The target, archaeal large ribosomal subunit protein eL19: MNLSAQRRLAARALKCGENRVFMDPFMSSEISTAITMRDINGLINSGVIKKRYATGISRSRAKMIHEQKKKGRRSGPGTRKGVGSAHQDPKETWITHIRSIRAFLKKLRDKQIIDTAVYQTYYALAKGGNFKNTGQLKRYMQDKGVLKKEKAQKSKK

The starting design, a 92-residue minibinder: DEEEEEEEEKYQEMARLIIINLLYGIRMGYRLLSPEQRRRLEEEVREFIRKAEALAEAEEISKEEVERIFNFADELFEKLEQALIEDIRRNQ

Here is the predicted structure of the unmutated complex.
Amino acid sequence: MNLSAQRRLAARALKCGENRVFMDPFMSSEISTAITMRDINGLINSGVIKKRYATGISRSRAKMIHEQKKKGRRSGPGTRKGVGSAHQDPKETWITHIRSIRAFLKKLRDKQIIDTAVYQTYYALAKGGNFKNTGQLKRYMQDKGVLKKEKAQKSKK
Amino acid sequence: DEEEEEEEEKYQEMARLIIINLLYGIRMGYRLLSPEQRRRLEEEVREFIRKAEALAEAEEISKEEVERIFNFADELFEKLEQALIEDIRRNQ
Repeated sequence: MNLSAQRRLAARALKCGENRVFMDPFMSSEISTAITMRDINGLINSGVIKKRYATGISRSRAKMIHEQKKKGRRSGPGTRKGVGSAHQDPKETWITHIRSIRAFLKKLRDKQIIDTAVYQTYYALAKGGNFKNTGQLKRYMQDKGVLKKEKAQKSKK
Repeated sequence: DEEEEEEEEKYQEMARLIIINLLYGIRMGYRLLSPEQRRRLEEEVREFIRKAEALAEAEEISKEEVERIFNFADELFEKLEQALIEDIRRNQ
């Protein structure tokens, strides 16, 4: 599939070279439907298209990782954790993620910790793939100061 | 006046952010579908994308328009979820 036109548009939007444009390989069909700069900006905002790390930074990091592999420092537990994640089906991962986000945000709204506007905003952000899990979503919401404290509550103990 | 204009600008930015992220989420779910399920949902997904993109380009986006597109997306997310569940069952 030829995405050279999309890569050129994305490079312009990201203000970087074409070699620094990351395009999600699983979404190449959707990327191919992008014709305008507005289409490309939408893909960038949703994270489908991103700017790669700078080559200089990546080169330095790759050299450091290579040297640590020679000393055996990178053959340990980090590799095993990656294998565990590789067993999950992308379809199941998507479904689990969607359900947990929906349940978490609906609970916050039902407890009146967030109002409808906040609910819609973070629902959309989560559906856009900006959060790995509900823990990350919760921390982000706390940092933004959108979570109301429960008020007039009595001791449950 | 200036505080009111700033609030309107912030609202418009938020509305566009909602729409853009809903667009991404729908495309993500649709992409995961089998060819059979993609064919089933293609018309609805394309309709959502057309409406959402048009709304994101509008000079002003009303609260009612955001609520309508949000509800459309929410309903479509449920259809995508069920279609993905069917795909998983068929691969067993």

The site centered on two helical stretches of the target. The binder's first helix lay against target Thr121, Ala124 and Leu125 and reached the following loop at Gly128 and Asn130. Its third helix ran across the target's aromatic Tyr123 and Trp94, bringing acidic side chains up to target Lys91, Arg99 and Arg102. All structures and binding effects here came from computation, not experiment.

The first mutant was Y24R/E78Y. Binder Tyr24 had rested against target Gly128, while binder Glu78 only grazed target Arg102. The pair ranked higher and became the best design so far. The new arginine stayed against Gly128 and the new tyrosine found no steady partner, so the contacts did not explain the gain. Less negative charge was a common feature of the swaps, but neither was tested alone.

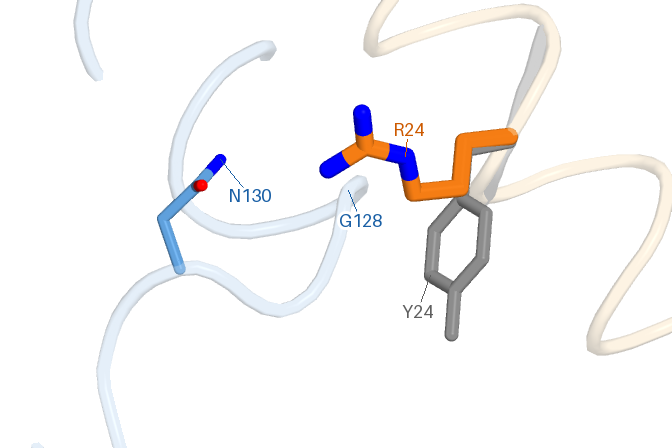
Y24R beside target Gly128 and Asn130, with the old side chain in gray, the new one in orange and target residues in blue. In every panel, a dashed line is a polar contact in that particular model; the text follows the consensus of the predictions, so the two can differ.

A58N/F70Y/D74E changed an alanine touching target Phe22, a phenylalanine nestled among target Tyr119, Gln120 and Tyr123, and an aspartate hydrogen-bonded to Tyr123. It was predicted to bind worse and was dropped. The binder shifted, losing the Phe22 and Tyr119 contacts, and its Glu74 touched Tyr123 without the hydrogen bond. Even an added hydroxyl or methylene may have upset a close fit.

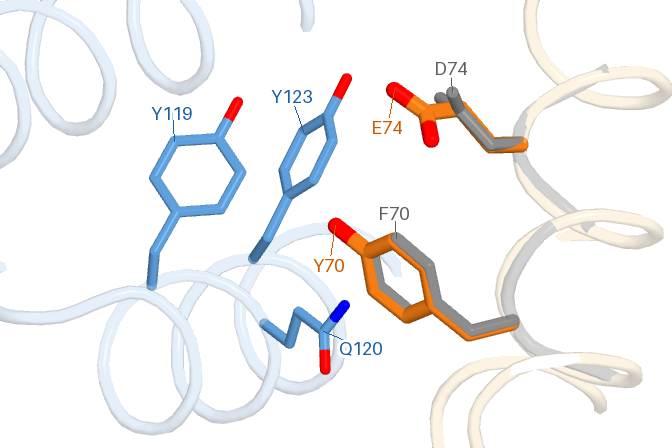
F70Y and D74E with target Tyr119, Gln120 and Tyr123.

I18W/E53N/F70V replaced the same phenylalanine, along with binder Ile18, which sat on target Thr121 and Ala124, and a glutamate with no lasting contact. This mutant ranked far lower. In a shifted pose, the tryptophan reached target Gln120 and hydrogen-bonded to Thr121, but the valine held nothing, and binder Asp74 lost its bond to target Tyr123. Adding bulk on one helix while removing it from another plausibly unseated the binder.

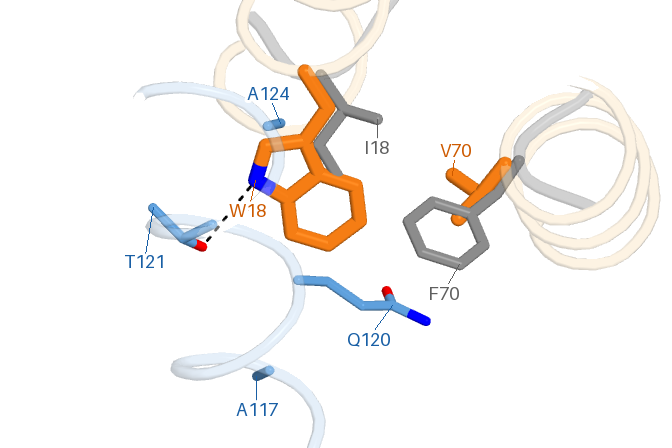
I18W and F70V with target Ala117, Gln120, Thr121 and Ala124.

L17N/L22I altered first-helix leucines that lay on target Leu125 and Ala124, respectively. The calculation strongly disfavored it and could not place the binder reliably. Asparagine is a polar substitute for a greasy side chain, and isoleucine branches closer to the backbone than leucine, so either could have spoiled the packing between helices.

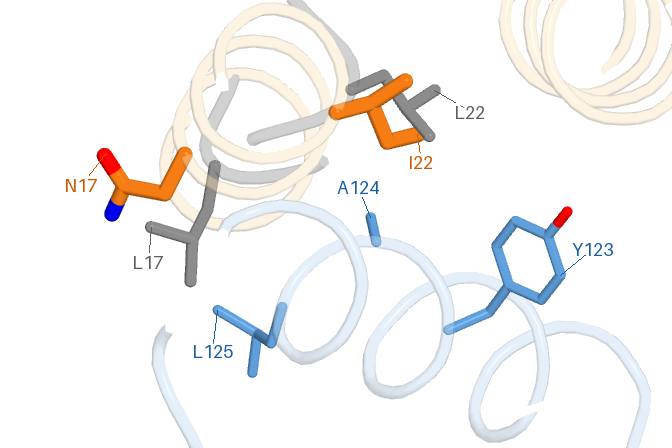
L17N and L22I overlaid on the earlier pose, near target Tyr123, Ala124 and Leu125.

E67D/Q82E/N91A fell along the third helix, where binder Glu67 brushed target Gln120, binder Asn91 brushed target Lys91, and binder Gln82 had no steady partner. The result was a better predicted binder, and these swaps joined Y24R/E78Y in the best design so far. Binder Asp67 now hydrogen-bonded to Gln120, while the other new residues made no stable contact. Elsewhere, binder Tyr78 gained a hydrogen bond to target Lys106, and binder Glu59 let go of target Lys51. The shorter aspartate may have positioned its carboxylate better, though its contribution was not isolated.

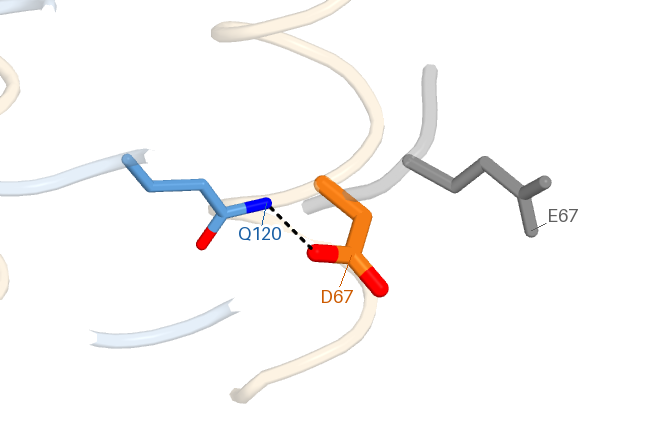
E67D beside target Gln120.

R31A/K51R exchanged an arginine with no steady target contact and a second-helix lysine lying against target Pro25 and Phe26. The ranking hardly moved, and the mutant was not kept. Binder Arg51 still touched Phe26, suggesting that one long, basic side chain could stand in for another.

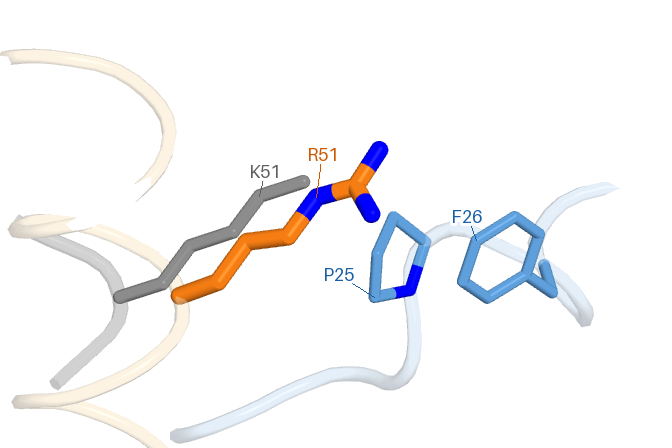
K51R with target Pro25 and Phe26.

E81D/L84Y came next. Binder Glu81 had leaned on target Ile95 and formed salt bridges with Arg99 and Arg102, while binder Leu84 fitted among target Lys91, Trp94 and Ile95. Predicted binding was much worse. The aspartate merely skimmed target Lys127, the tyrosine found no hold, and binder Phe77 and Leu80 came off target Trp94 as the pose moved. A shortened acid, an oversized ring or both may have dislodged this end of the helix.

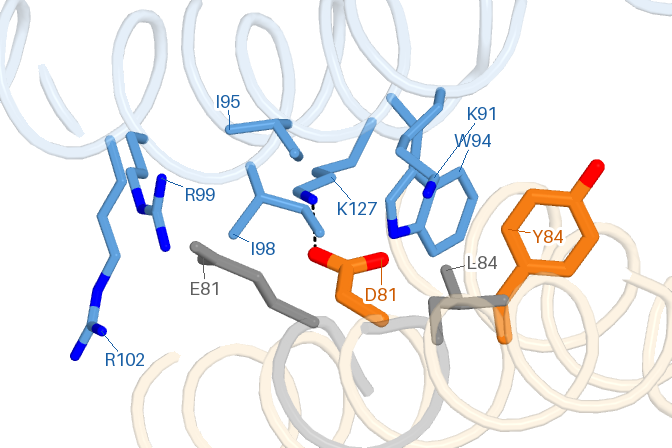
E81D and L84Y with target residues including Lys91, Trp94, Ile95, Arg99 and Arg102.

L32A/K51R repeated the lysine swap beside target Pro25 and Phe26 and trimmed binder Leu32, which covered target Pro90 and Trp94. It ranked far below the best design so far. The binder shifted, and neither new residue kept a steady contact. Since K51R had been tolerated earlier, the likely cause was the loss of leucine's nonpolar bulk against the tryptophan.

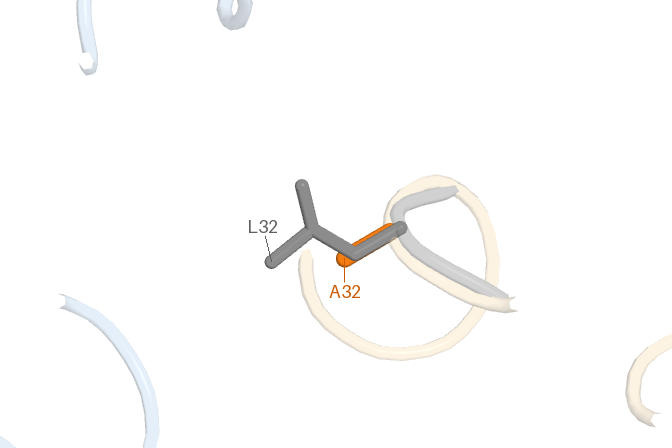
L32A, with no target residue close enough to be drawn.

L32Y/A54E/E57Y enlarged that leucine instead, and also changed an alanine at the edge of target Phe22 and a glutamate salt-bridged to target Arg52. This was a poorer predicted binder. Binder Tyr32 kept the leucine's partners and added target Lys91, but binder Asp87 lost its salt bridge to that lysine. The Arg52 bridge also disappeared, and binder Glu54 made only glancing contacts. Tyr32 may have crowded Asp87 away from its partner.

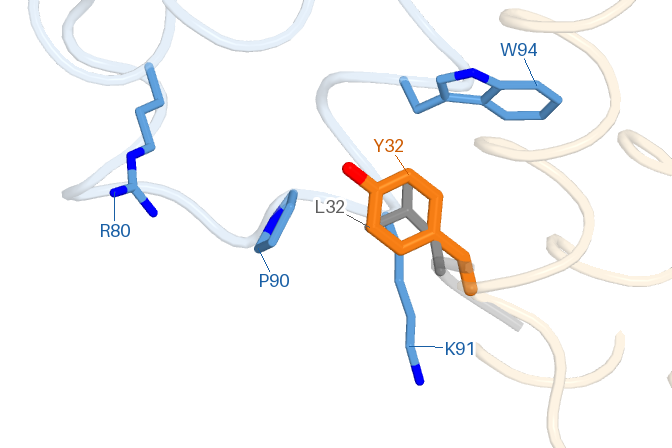
L32Y with target Arg80, Pro90, Lys91 and Trp94.

G25A/E60N involved a first-helix glycine just within reach of target Trp94, Lys127 and Gly128, and a loop glutamate joined to target Lys50 by a backbone hydrogen bond. It was disfavored by the calculation. The alanine pressed on Lys127, the loop bond vanished and the pose changed. Alanine usually suits a helix better than glycine, but here there may have been no room for its methyl group. The loop swap could equally have been responsible.

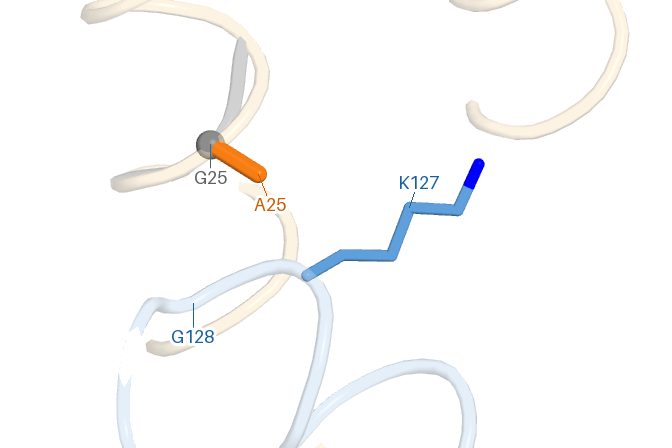
G25A next to target Lys127 and Gly128.

K51Y/D74S/E81M replaced the lysine on target Pro25 and Phe26, the aspartate bonded to target Tyr123, and the glutamate paired with target Arg99 and Arg102. The mutant ranked much lower, with no trustworthy model of the complex. Removing both acids may have cost too much polar anchoring, although the new tyrosine could also have interfered.

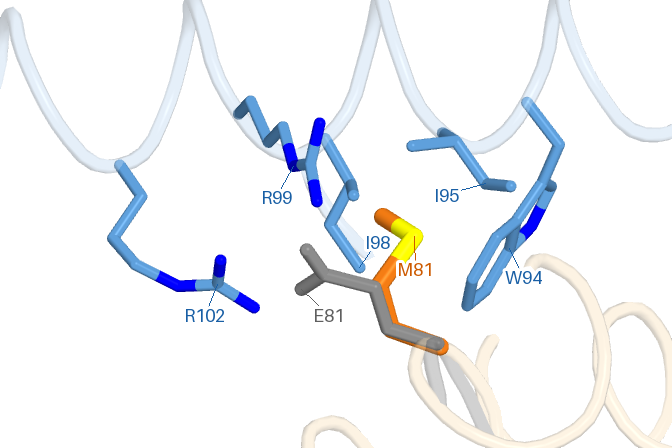
E81M overlaid on the earlier pose, with target Trp94, Ile95, Ile98, Arg99 and Arg102.

A54Q/E81S changed that arginine-paired glutamate again, together with the alanine bordering target Phe22. Predicted binding was about the same, so the best design so far stood. The glutamine had no steady partner, and the serine kept only target Ile95. Binder Tyr78 lost its hydrogen bonds, but binder Asp74 picked up a salt bridge to target Arg102, perhaps compensating. Glu81 thus looked replaceable, which cast more suspicion on the swaps that had accompanied E81D and E81M.

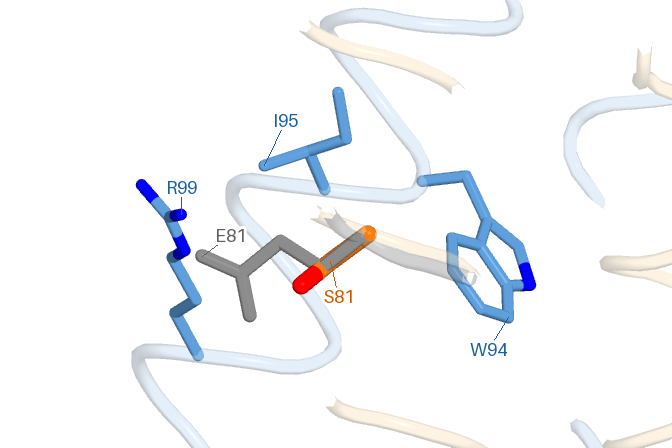
E81S with target Trp94, Ile95 and Arg99.

E9R/R50S/F70M combined swaps at two positions lacking steady contacts with another at binder Phe70, the ring against target Tyr119, Gln120 and Tyr123. It ranked roughly level and was not adopted. Methionine retained Gln120 and Tyr123. Being long, flexible and nonpolar, it probably filled space that valine could not reach.

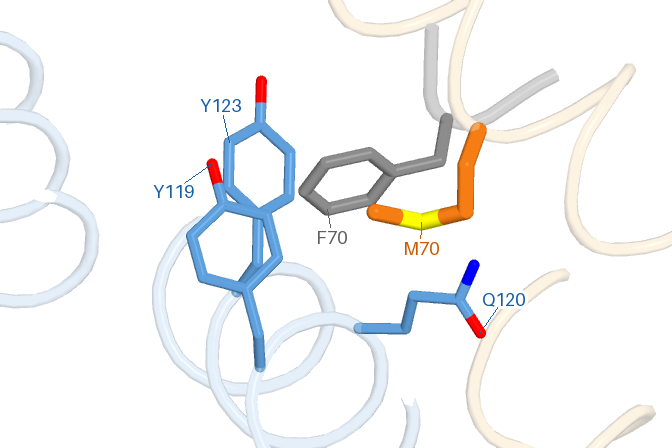
F70M with target Tyr119, Gln120 and Tyr123.

K51Q/L55V/E57Y lay entirely in the second helix, whose lysine met target Pro25 and Phe26, leucine grazed target Phe22, and glutamate paired with target Arg52. The calculation showed no real preference, and the swaps were left behind. All three positions lacked steady contacts in the shifted pose, suggesting that their earlier interactions had contributed little.

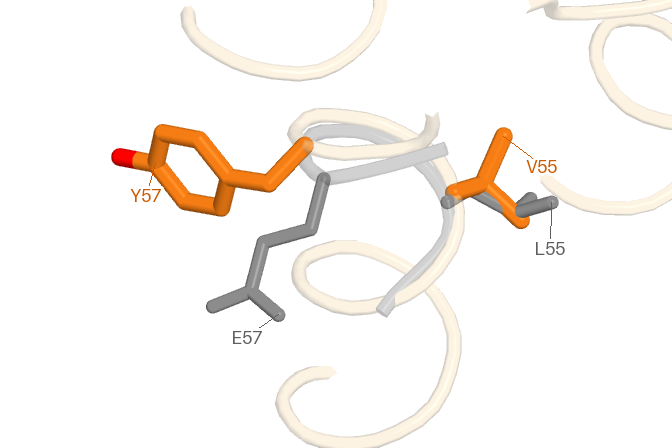
L55V and E57Y, with no target residue near enough to be shown.

R24Y/Y78L revisited the first mutant's positions. By now, binder Arg24 hydrogen-bonded to the backbone of target Gly128, and binder Tyr78 to target Arg102 and Lys106. The mutant was predicted to bind worse. As the binder shifted, the restored tyrosine touched target Arg52, Ala54 and Gly128, and the leucine lay against Arg102, but neither formed a hydrogen bond. The extra packing apparently did not repay the lost polar interactions.

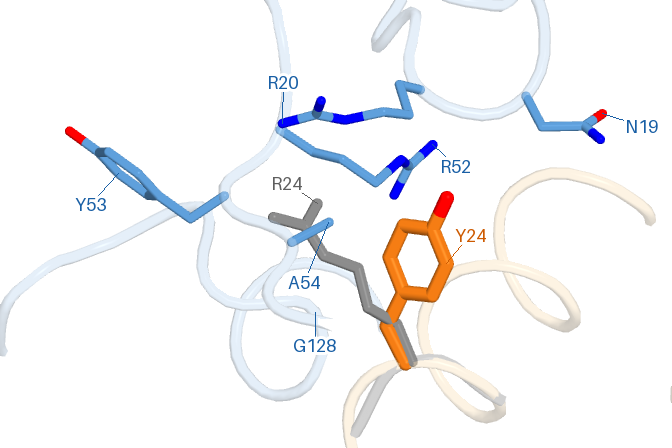
R24Y with target residues including Arg52, Tyr53, Ala54 and Gly128.

The best design overall was therefore the fifth mutant, carrying Y24R/E67D/E78Y/Q82E/N91A. It ranked above the starting design and had a confidently predicted interface.

Its sequence: DEEEEEEEEKYQEMARLIIINLLRGIRMGYRLLSPEQRRRLEEEVREFIRKAEALAEAEEISKEEVDRIFNFADELFYKLEEALIEDIRRAQ

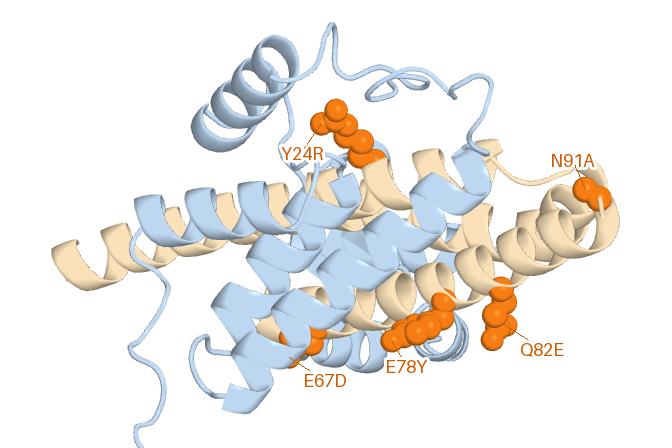
The final complex, with the target in pale blue, the binder in pale orange and side chains that differ from the start as orange spheres.

Against this target, the predictions favored a closely fitted nonpolar core. On the binder's first helix, that meant Leu17, Ile18 and Leu22 over target Thr121, Ala124 and Leu125, plus a leucine at position 32 against target Trp94. On the third, binder Phe77, Leu80 and Leu84 gathered around the same tryptophan, while position 70 suited a large nonpolar side chain, phenylalanine or methionine, beside target Tyr123.

Around that core, the predictions favored hydrogen-bonding groups: binder Arg24, Asp67, Asp74 and Tyr78, facing the target's Gly128 backbone, Gln120, Tyr123 and Arg102/Lys106, respectively. The binder's second helix was more forgiving, and position 81 accepted serine in a mutant that kept Asp74. Because swaps always came in groups, the case against any one was an inference, clearest for shrinking Leu32. The other binder changes to avoid, by these predictions, were a polar residue at 17, a short one at 70, extra bulk at 18, 25 or 84, and losing the acids at 74 and 81 together.